Interviewer: The target is an HMA domain-containing protein from Leadbetterella byssophila, and the binder is an antibody Fv, numbered sequentially along each chain.

Target: MKEPHPQLPELMQRIIFRTDPPSLLKLETLSIELKNVGISNFDVDFETCEISVVCPHVKSIQQVECALRKAGFKCPRLK

Starting Fv: VH: EVQLVESGGGLVQPGGSLRLSCAASGFTFNIHSMSWVRQAPGKGPEWVANIRANGIDIHYVDSVKGRFTISRDNAKNSLYLQMNSLRAEDTAVYYCARGFSNFRILGYWGQGTLVTVSS VL: DIQMTQSPSSLSASVGDRVTVTCRASEFIRNRLNWYQQKPGKAPKVLIYAANQLQSGVPSRFSGSGSGTDFTLTISSLQPEDFATYYCQQGLSYTMTFGQGTKLEIK

Backbone model:
Amino acid sequence: MKEPHPQLPELMQRIIFRTDPPSLLKLETLSIELKNVGISNFDVDFETCEISVVCPHVKSIQQVECALRKAGFKCPRLK
Amino acid sequence: EVQLVESGGGLVQPGGSLRLSCAASGFTFNIHSMSWVRQAPGKGPEWVANIRANGIDIHYVDSVKGRFTISRDNAKNSLYLQMNSLRAEDTAVYYCARGFSNFRILGYWGQGTLVTVSS
Amino acid sequence: DIQMTQSPSSLSASVGDRVTVTCRASEFIRNRLNWYQQKPGKAPKVLIYAANQLQSGVPSRFSGSGSGTDFTLTISSLQPEDFATYYCQQGLSYTMTFGQGTKLEIK
């Protein structure tokens, strides 16, 4: 069960990846890698294995995917 | 390889002060949220305070507000808890814990330092 | 603050038994429920996070279920090393709160 997401500012986007099953270690590492590219938050749906990132439009989807792969997610797929 | 080592516990009289330290190693300290959690004898854990990596986003349990101050020195990989106006109910083992702020999971804990407040 | 109430406060069981511990939150916390194991003289250790996600290195005999306000930790076949105190903890709010614990003793 997910919280309803807040209304996004005009310059923000939501990027959703379907991934291989997360683990606490992967999620902690993901948090670090996302902070390295200026993204401070993400959310996880453990039932669907979806990772949701809210970030400014200036960030590329490829930067988020790269962070996922550096965190050990092997098959992230943009949803 | 993550290590958290608390120090500074001891016996103190009510109204006294004590400063706890936590030395962190085996991870990049300056990007992680850190917490103090205490456990009174025979009781469950009680979260006391949290400080985010930026050192600005700080929260306390109501019972310690105005008396306890959490701080961190990212250059020294250290977390601190300044405890003033101590009361008997503050008697506990105090743990340093690394949290995962997105889900508020306390994944790594030190072995604790005992604080006894007794007249 | 969100209050967490565990049941039972203690139980006795034998090696090989299936045991169940429950945790109730005073308000809706979604799946933001974590379970910890604590042995005497040691710090708590996370077993399960997000209600049903098994922490790496934790034996598969441990499982979690529930959402909302009612949560369950199950040990399917109790082992000697499982005699400990178990705590639930809500992670919905920054004022993290723990249950009072369930002490699991050997019978």

What is the site like?

Designer: It spans a helical stretch bearing target Leu24, Leu27, Glu28 and Lys35, and a strand and loop where hydrophobic Phe42, Val44 and Phe46 alternate with acidic Asp43, Asp45 and Glu47. All structures and outcomes here are computed, with no affinity measurements behind them. Each round starts from the best design so far, the parent.

Interviewer: The first round is light R30G+N31I+Q53F. What happens?

Designer: Light Arg30, in CDR-L1, forms a salt bridge with target Glu3, while Asn31 grazes target Phe46 and Gln53 rests against it. The swaps are predicted to impair binding and leave no reliable pose. Losing the arginine's charge may contribute, but the effects can't be separated.

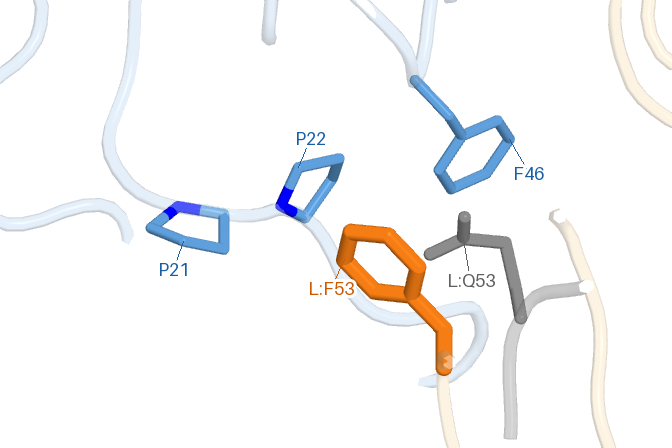
Light Q53F near target Pro21, Pro22 and Phe46, with the old side chain gray, the new one orange and target residues blue. These views use one predicted model apiece and draw its polar contacts as dashes; the discussion ignores those that don't recur across predictions.

Interviewer: What about heavy R98V+F100I+I105K?

Designer: All sit in CDR-H3. Arg98 pairs with target Glu28, Phe100 nestles among target Leu24, Leu27, Glu28 and Phe42, and Ile105 touches Leu24. This variant is predicted to bind far more weakly. Its placement is uncertain, but it plausibly suffers from removing a salt bridge and a ring while putting charge beside a leucine.

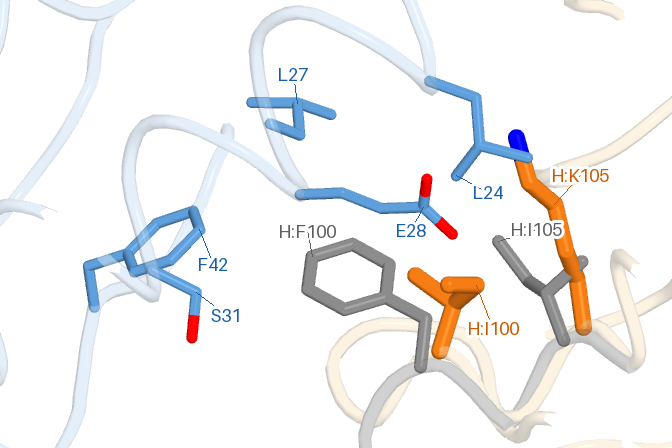
Heavy F100I+I105K overlaid on the parent's pose, with target Leu24, Leu27, Glu28 and Phe42.

Interviewer: And heavy F103H with light Y49L+Q53I?

Designer: Heavy Phe103 covers target Val44 and Phe46. Light Tyr49, a framework residue, contacts target Leu24 and Phe46 and hydrogen-bonds to the Leu24 backbone, while light Gln53 also meets Phe46. The combination is predicted to destabilize the complex. No dependable pose emerges, though poorer coverage of those hydrophobic residues is a reasonable guess.

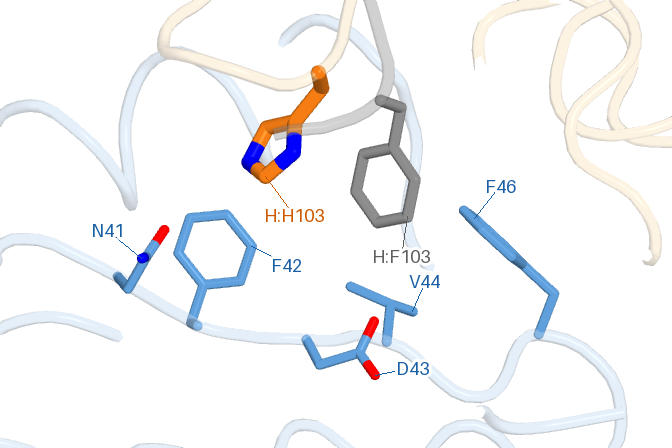
Heavy F103H on the parent's pose, near target Phe42, Val44 and Phe46.

Interviewer: What does heavy D57E do?

Designer: Asp57, in CDR-H2, has no lasting contact with the target. Predicted binding is about the same, so the parent stays. Glu57 makes no steady contact either. Elsewhere, heavy Arg52 approaches the like-charged target Lys35, and heavy Asn102 loses its hydrogen bond to the target Phe42 backbone, apparently at little net cost.

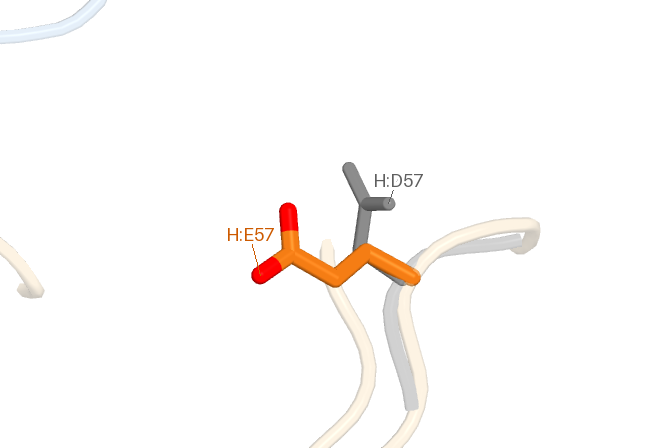
Heavy D57E, with the parent laid onto the new pose and no target residue close enough to draw.

Interviewer: How about heavy I105Y with light R30Y+Y49L?

Designer: Heavy Ile105 and light Tyr49 both lie against target Leu24, and light Arg30 pairs with target Glu3. Together the swaps are predicted to impair binding severely. Without a trustworthy pose, I can only suggest that they disturb the fit around Leu24 while giving up a charge pair.

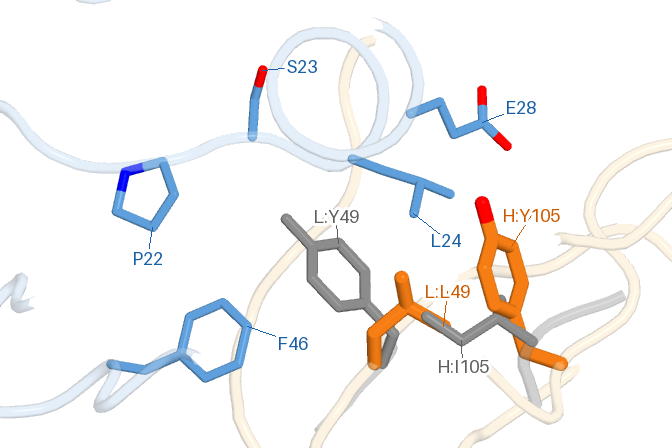
Light Y49L and heavy I105Y on the parent's pose, near target Leu24, Glu28 and Phe46.

Interviewer: And heavy N102W with light R30Y+Y49S?

Designer: Heavy Asn102 touches target Phe42 and bonds to its backbone, much as light Tyr49 does with target Leu24. Light Arg30 holds target Glu3. The variant is predicted to bind much more weakly and has no clear pose. Both backbone bonds may be lost, since tryptophan is far bulkier than asparagine and serine far shorter than tyrosine.

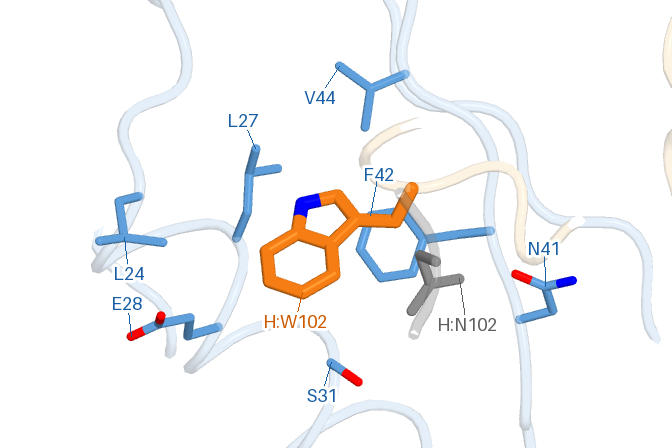
Heavy N102W among target Leu27, Ser31, Phe42 and Val44.

Interviewer: What happens with heavy R98D alone?

Designer: Arg98 supplies the salt bridge to target Glu28. Reversing its charge is predicted to destabilize the complex. The new contacts are unresolved, but aspartate cannot keep that bridge and may repel the glutamate.

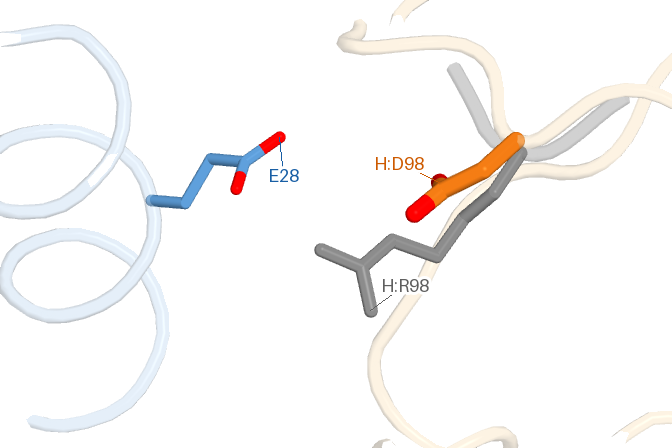
Heavy R98D on the parent's pose, with target Glu28.

Interviewer: And light R30Y alone?

Designer: Arg30 lies against target Glu3 and pairs with its charge. Tyrosine is predicted to impair binding, so the starting design remains the parent. No pose is convincing, but this isolated swap suggests that positive charge serves the position better than a neutral ring.

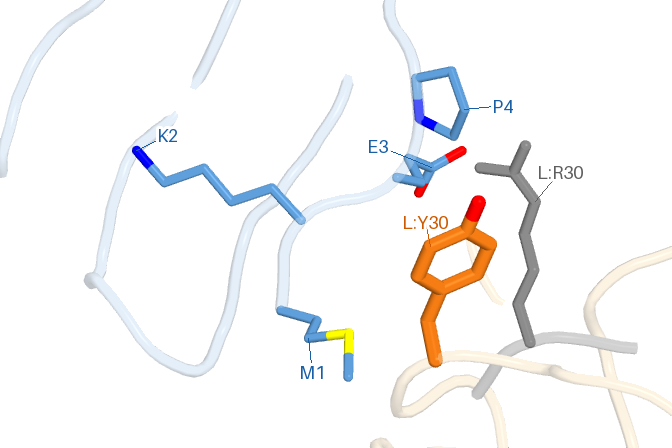
Light R30Y near target Met1, Lys2, Glu3 and Pro4.

Interviewer: What about heavy F103Y?

Designer: Phe103 rests on target Val44 and Phe46. The swap is predicted to improve binding greatly, and this becomes the parent. Tyr103 keeps that packing and adds a hydrogen bond to the Phe46 backbone, so its hydroxyl probably anchors a ring that already fits.

The pose also shifts. Heavy Asn102 leaves target Phe42 to lie against Asp43 and bond to the Val44 backbone. Light Asn31 reaches target Glu47, and light Arg30 gives up its Glu3 bridge, pairing in the new parent with target Asp45 and Glu47. Some of the gain may come from this rearrangement.

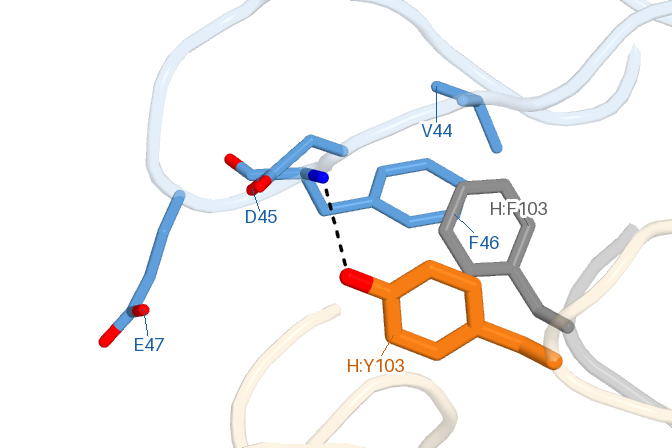
Heavy F103Y, with the earlier binder laid onto the new pose, beside target Val44, Asp45, Phe46 and Glu47.

Interviewer: How does heavy Y103F with light R30V+Y49W fare?

Designer: Heavy Tyr103 and light Tyr49 bond to the target backbone at Phe46 and Leu24 respectively, and light Arg30 engages target Asp45 and Glu47. The set is predicted to destabilize the complex badly, with no credible pose. Undoing the previous gain probably matters, and the light swaps also remove a charge and another hydroxyl.

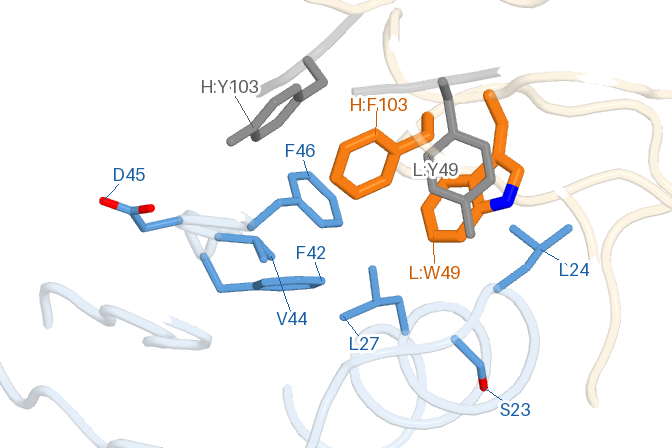
Light Y49W and heavy Y103F near target Leu24, Val44 and Phe46.

Interviewer: And heavy F100I by itself?

Designer: Phe100 sits against target Leu24, Leu27 and Glu28. With isoleucine, the Fv is predicted to bind far more weakly. The resulting geometry is uncertain, but hydrophobicity alone seems insufficient: a short, branched side chain probably can't span the helix surface as the ring does.

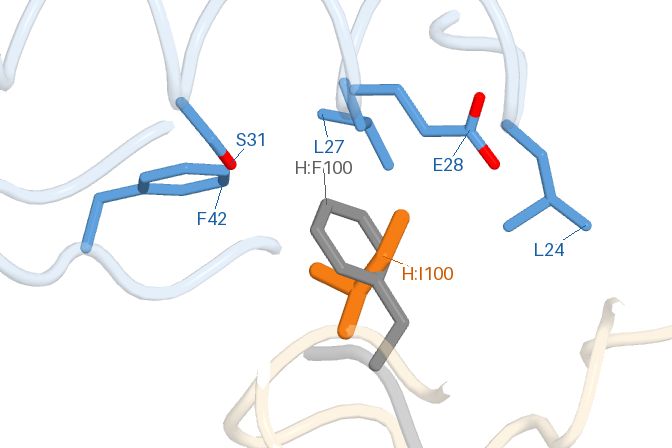
Heavy F100I with target Leu24, Leu27, Glu28, Ser31 and Phe42.

Interviewer: What comes of light N31D+Y49D+S93R?

Designer: Asn31 touches target Glu47, Tyr49 meets target Leu24 and Phe46, and Ser93 has no regular partner. These swaps are predicted to impair binding sharply. There is no firm pose to inspect, but one acid beside a glutamate and another in a hydrophobic patch both look unfavorable.

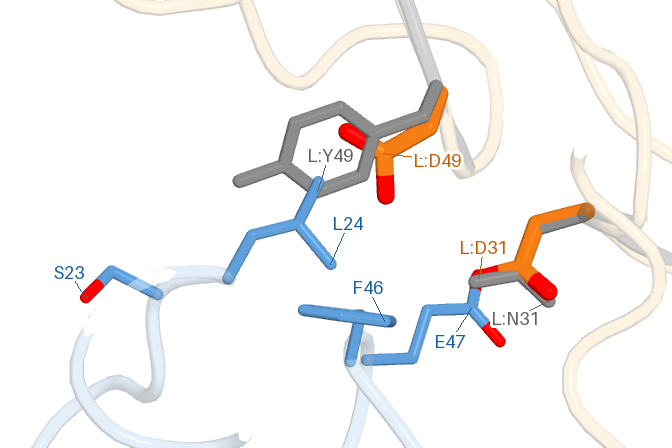
Light N31D+Y49D on the parent's pose, near target Leu24, Phe46 and Glu47.

Interviewer: What about light A50M?

Designer: Ala50, in CDR-L2, contacts target Phe46. Methionine is predicted to destabilize the complex greatly, and the Fv can't be placed reliably. The likely reason is space, as a snug fit for a methyl group may leave no room for a longer side chain.

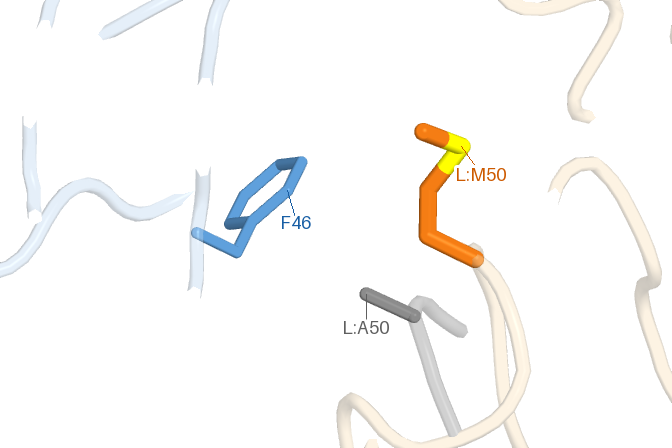
Light A50M beside target Phe46.

Interviewer: And heavy Y103W+G107D with light M96W?

Designer: Heavy Tyr103 covers target Val44 and Phe46 and bonds to the latter's backbone, whereas heavy Gly107 and light Met96 make no sustained contact. The variant is predicted to bind much more weakly. Trp103 keeps the packing without the hydrogen bond, and heavy Asn102 loses its bond to Val44. Heavy Asp107 just brushes target Leu24, and light Trp96 finds no steady partner. The missing bonds could explain the drop, though no single swap can be blamed.

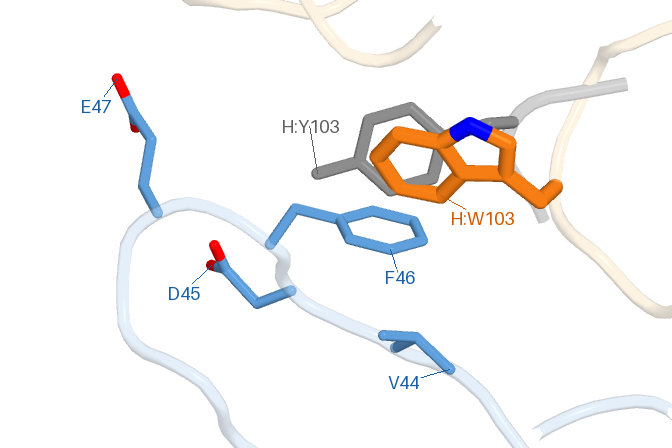
Heavy Y103W with target Val44, Asp45, Phe46 and Glu47.

Interviewer: How about heavy I31V+S101T with light Q53Y?

Designer: Heavy Ile31 leans on target Ser31 and Ile32, heavy Ser101 skims target Val44, and light Gln53 touches target Phe46. The combination is predicted to stabilize the complex and is carried forward as the parent.

Heavy Val31 now meets target Ser31 and Lys35, and heavy Thr101, with its extra methyl, settles against Val44. Light Tyr53 contacts target Pro22 and Phe46 and hydrogen-bonds to the Phe46 backbone. Heavy Ile105 also reaches Phe46, while light Asn31 leaves target Glu47. Fuller packing and the new bond probably help. The earlier Phe53 and Ile53 lack that hydroxyl, but every swap at this position comes with others, so the credit stays shared.

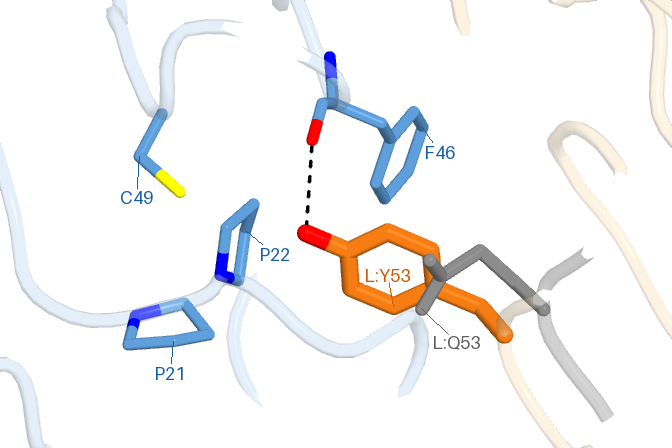
Light Q53Y near target Pro21, Pro22, Phe46 and Cys49.

Interviewer: What does heavy H32F do?

Designer: His32, in CDR-H1, has only glancing contact with target Glu28. The swap is predicted to leave binding essentially unchanged and isn't kept. Phe32 lies more fully against Glu28, but a nonpolar ring may gain little from a charged neighbor.

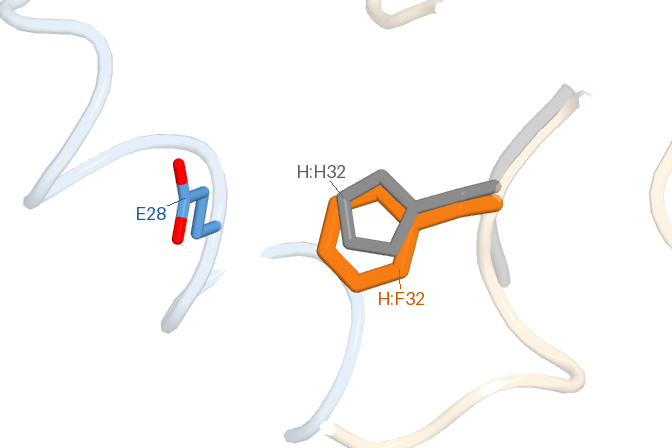
Heavy H32F beside target Glu28.

Interviewer: And heavy N30D with light N52S+T95P?

Designer: Heavy Asn30 scarcely reaches target Lys35, and light Asn52 and Thr95 have no consistent target contact. The complex is predicted to be about as stable as before, so the parent stands. Heavy Asp30 forms a salt bridge with Lys35, while the new light residues remain unengaged. The contacts don't explain why that bridge brings no clear gain, though competition from water is a possibility.

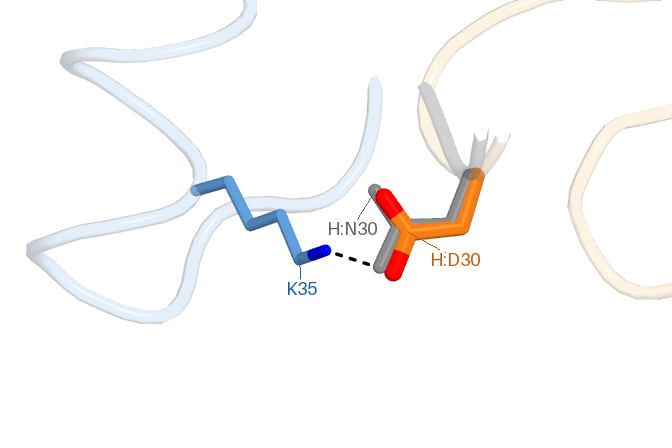
Heavy N30D beside target Lys35.

Interviewer: Which design comes out best overall?

Designer: The one carrying heavy I31V+S101T+F103Y and light Q53Y. It is predicted to bind far more tightly than the start, with a confidently modelled interface.

Its sequence is: VH: EVQLVESGGGLVQPGGSLRLSCAASGFTFNVHSMSWVRQAPGKGPEWVANIRANGIDIHYVDSVKGRFTISRDNAKNSLYLQMNSLRAEDTAVYYCARGFTNYRILGYWGQGTLVTVSS VL: DIQMTQSPSSLSASVGDRVTVTCRASEFIRNRLNWYQQKPGKAPKVLIYAANYLQSGVPSRFSGSGSGTDFTLTISSLQPEDFATYYCQQGLSYTMTFGQGTKLEIK

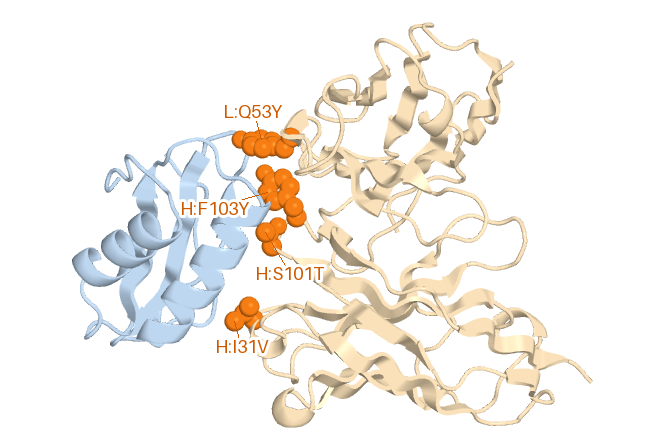
The whole final complex, with the target pale blue, the binder pale orange and side chains that differ from the start as orange spheres.

Interviewer: So what does this target want from a binder?

Designer: The predictions favor covering target Leu24, Val44 and Phe46 while hydrogen-bonding to their backbones. Tyrosines at heavy 103, light 49 and light 53 do both jobs, with the cleanest evidence at heavy 103, and heavy Asn102 bonds to Val44. Around them, the favored design has an aromatic ring at heavy 100 against the helix, a small alanine at light 50, and compact packing from heavy Val31, Thr101 and Ile105. Arginines suit heavy 98, facing target Glu28, and light 30, facing target Asp45 and Glu47.

The predictions argue against giving up those positive charges, trading the heavy 100 ring for a branched side chain, or enlarging light 50. Replacing light Tyr49 also looks risky, although that evidence comes only from combined swaps. Extra contacts from heavy 30 and 32 bring no clear predicted benefit, so the priority is the hydrophobic patch and its backbone hydrogen bonds.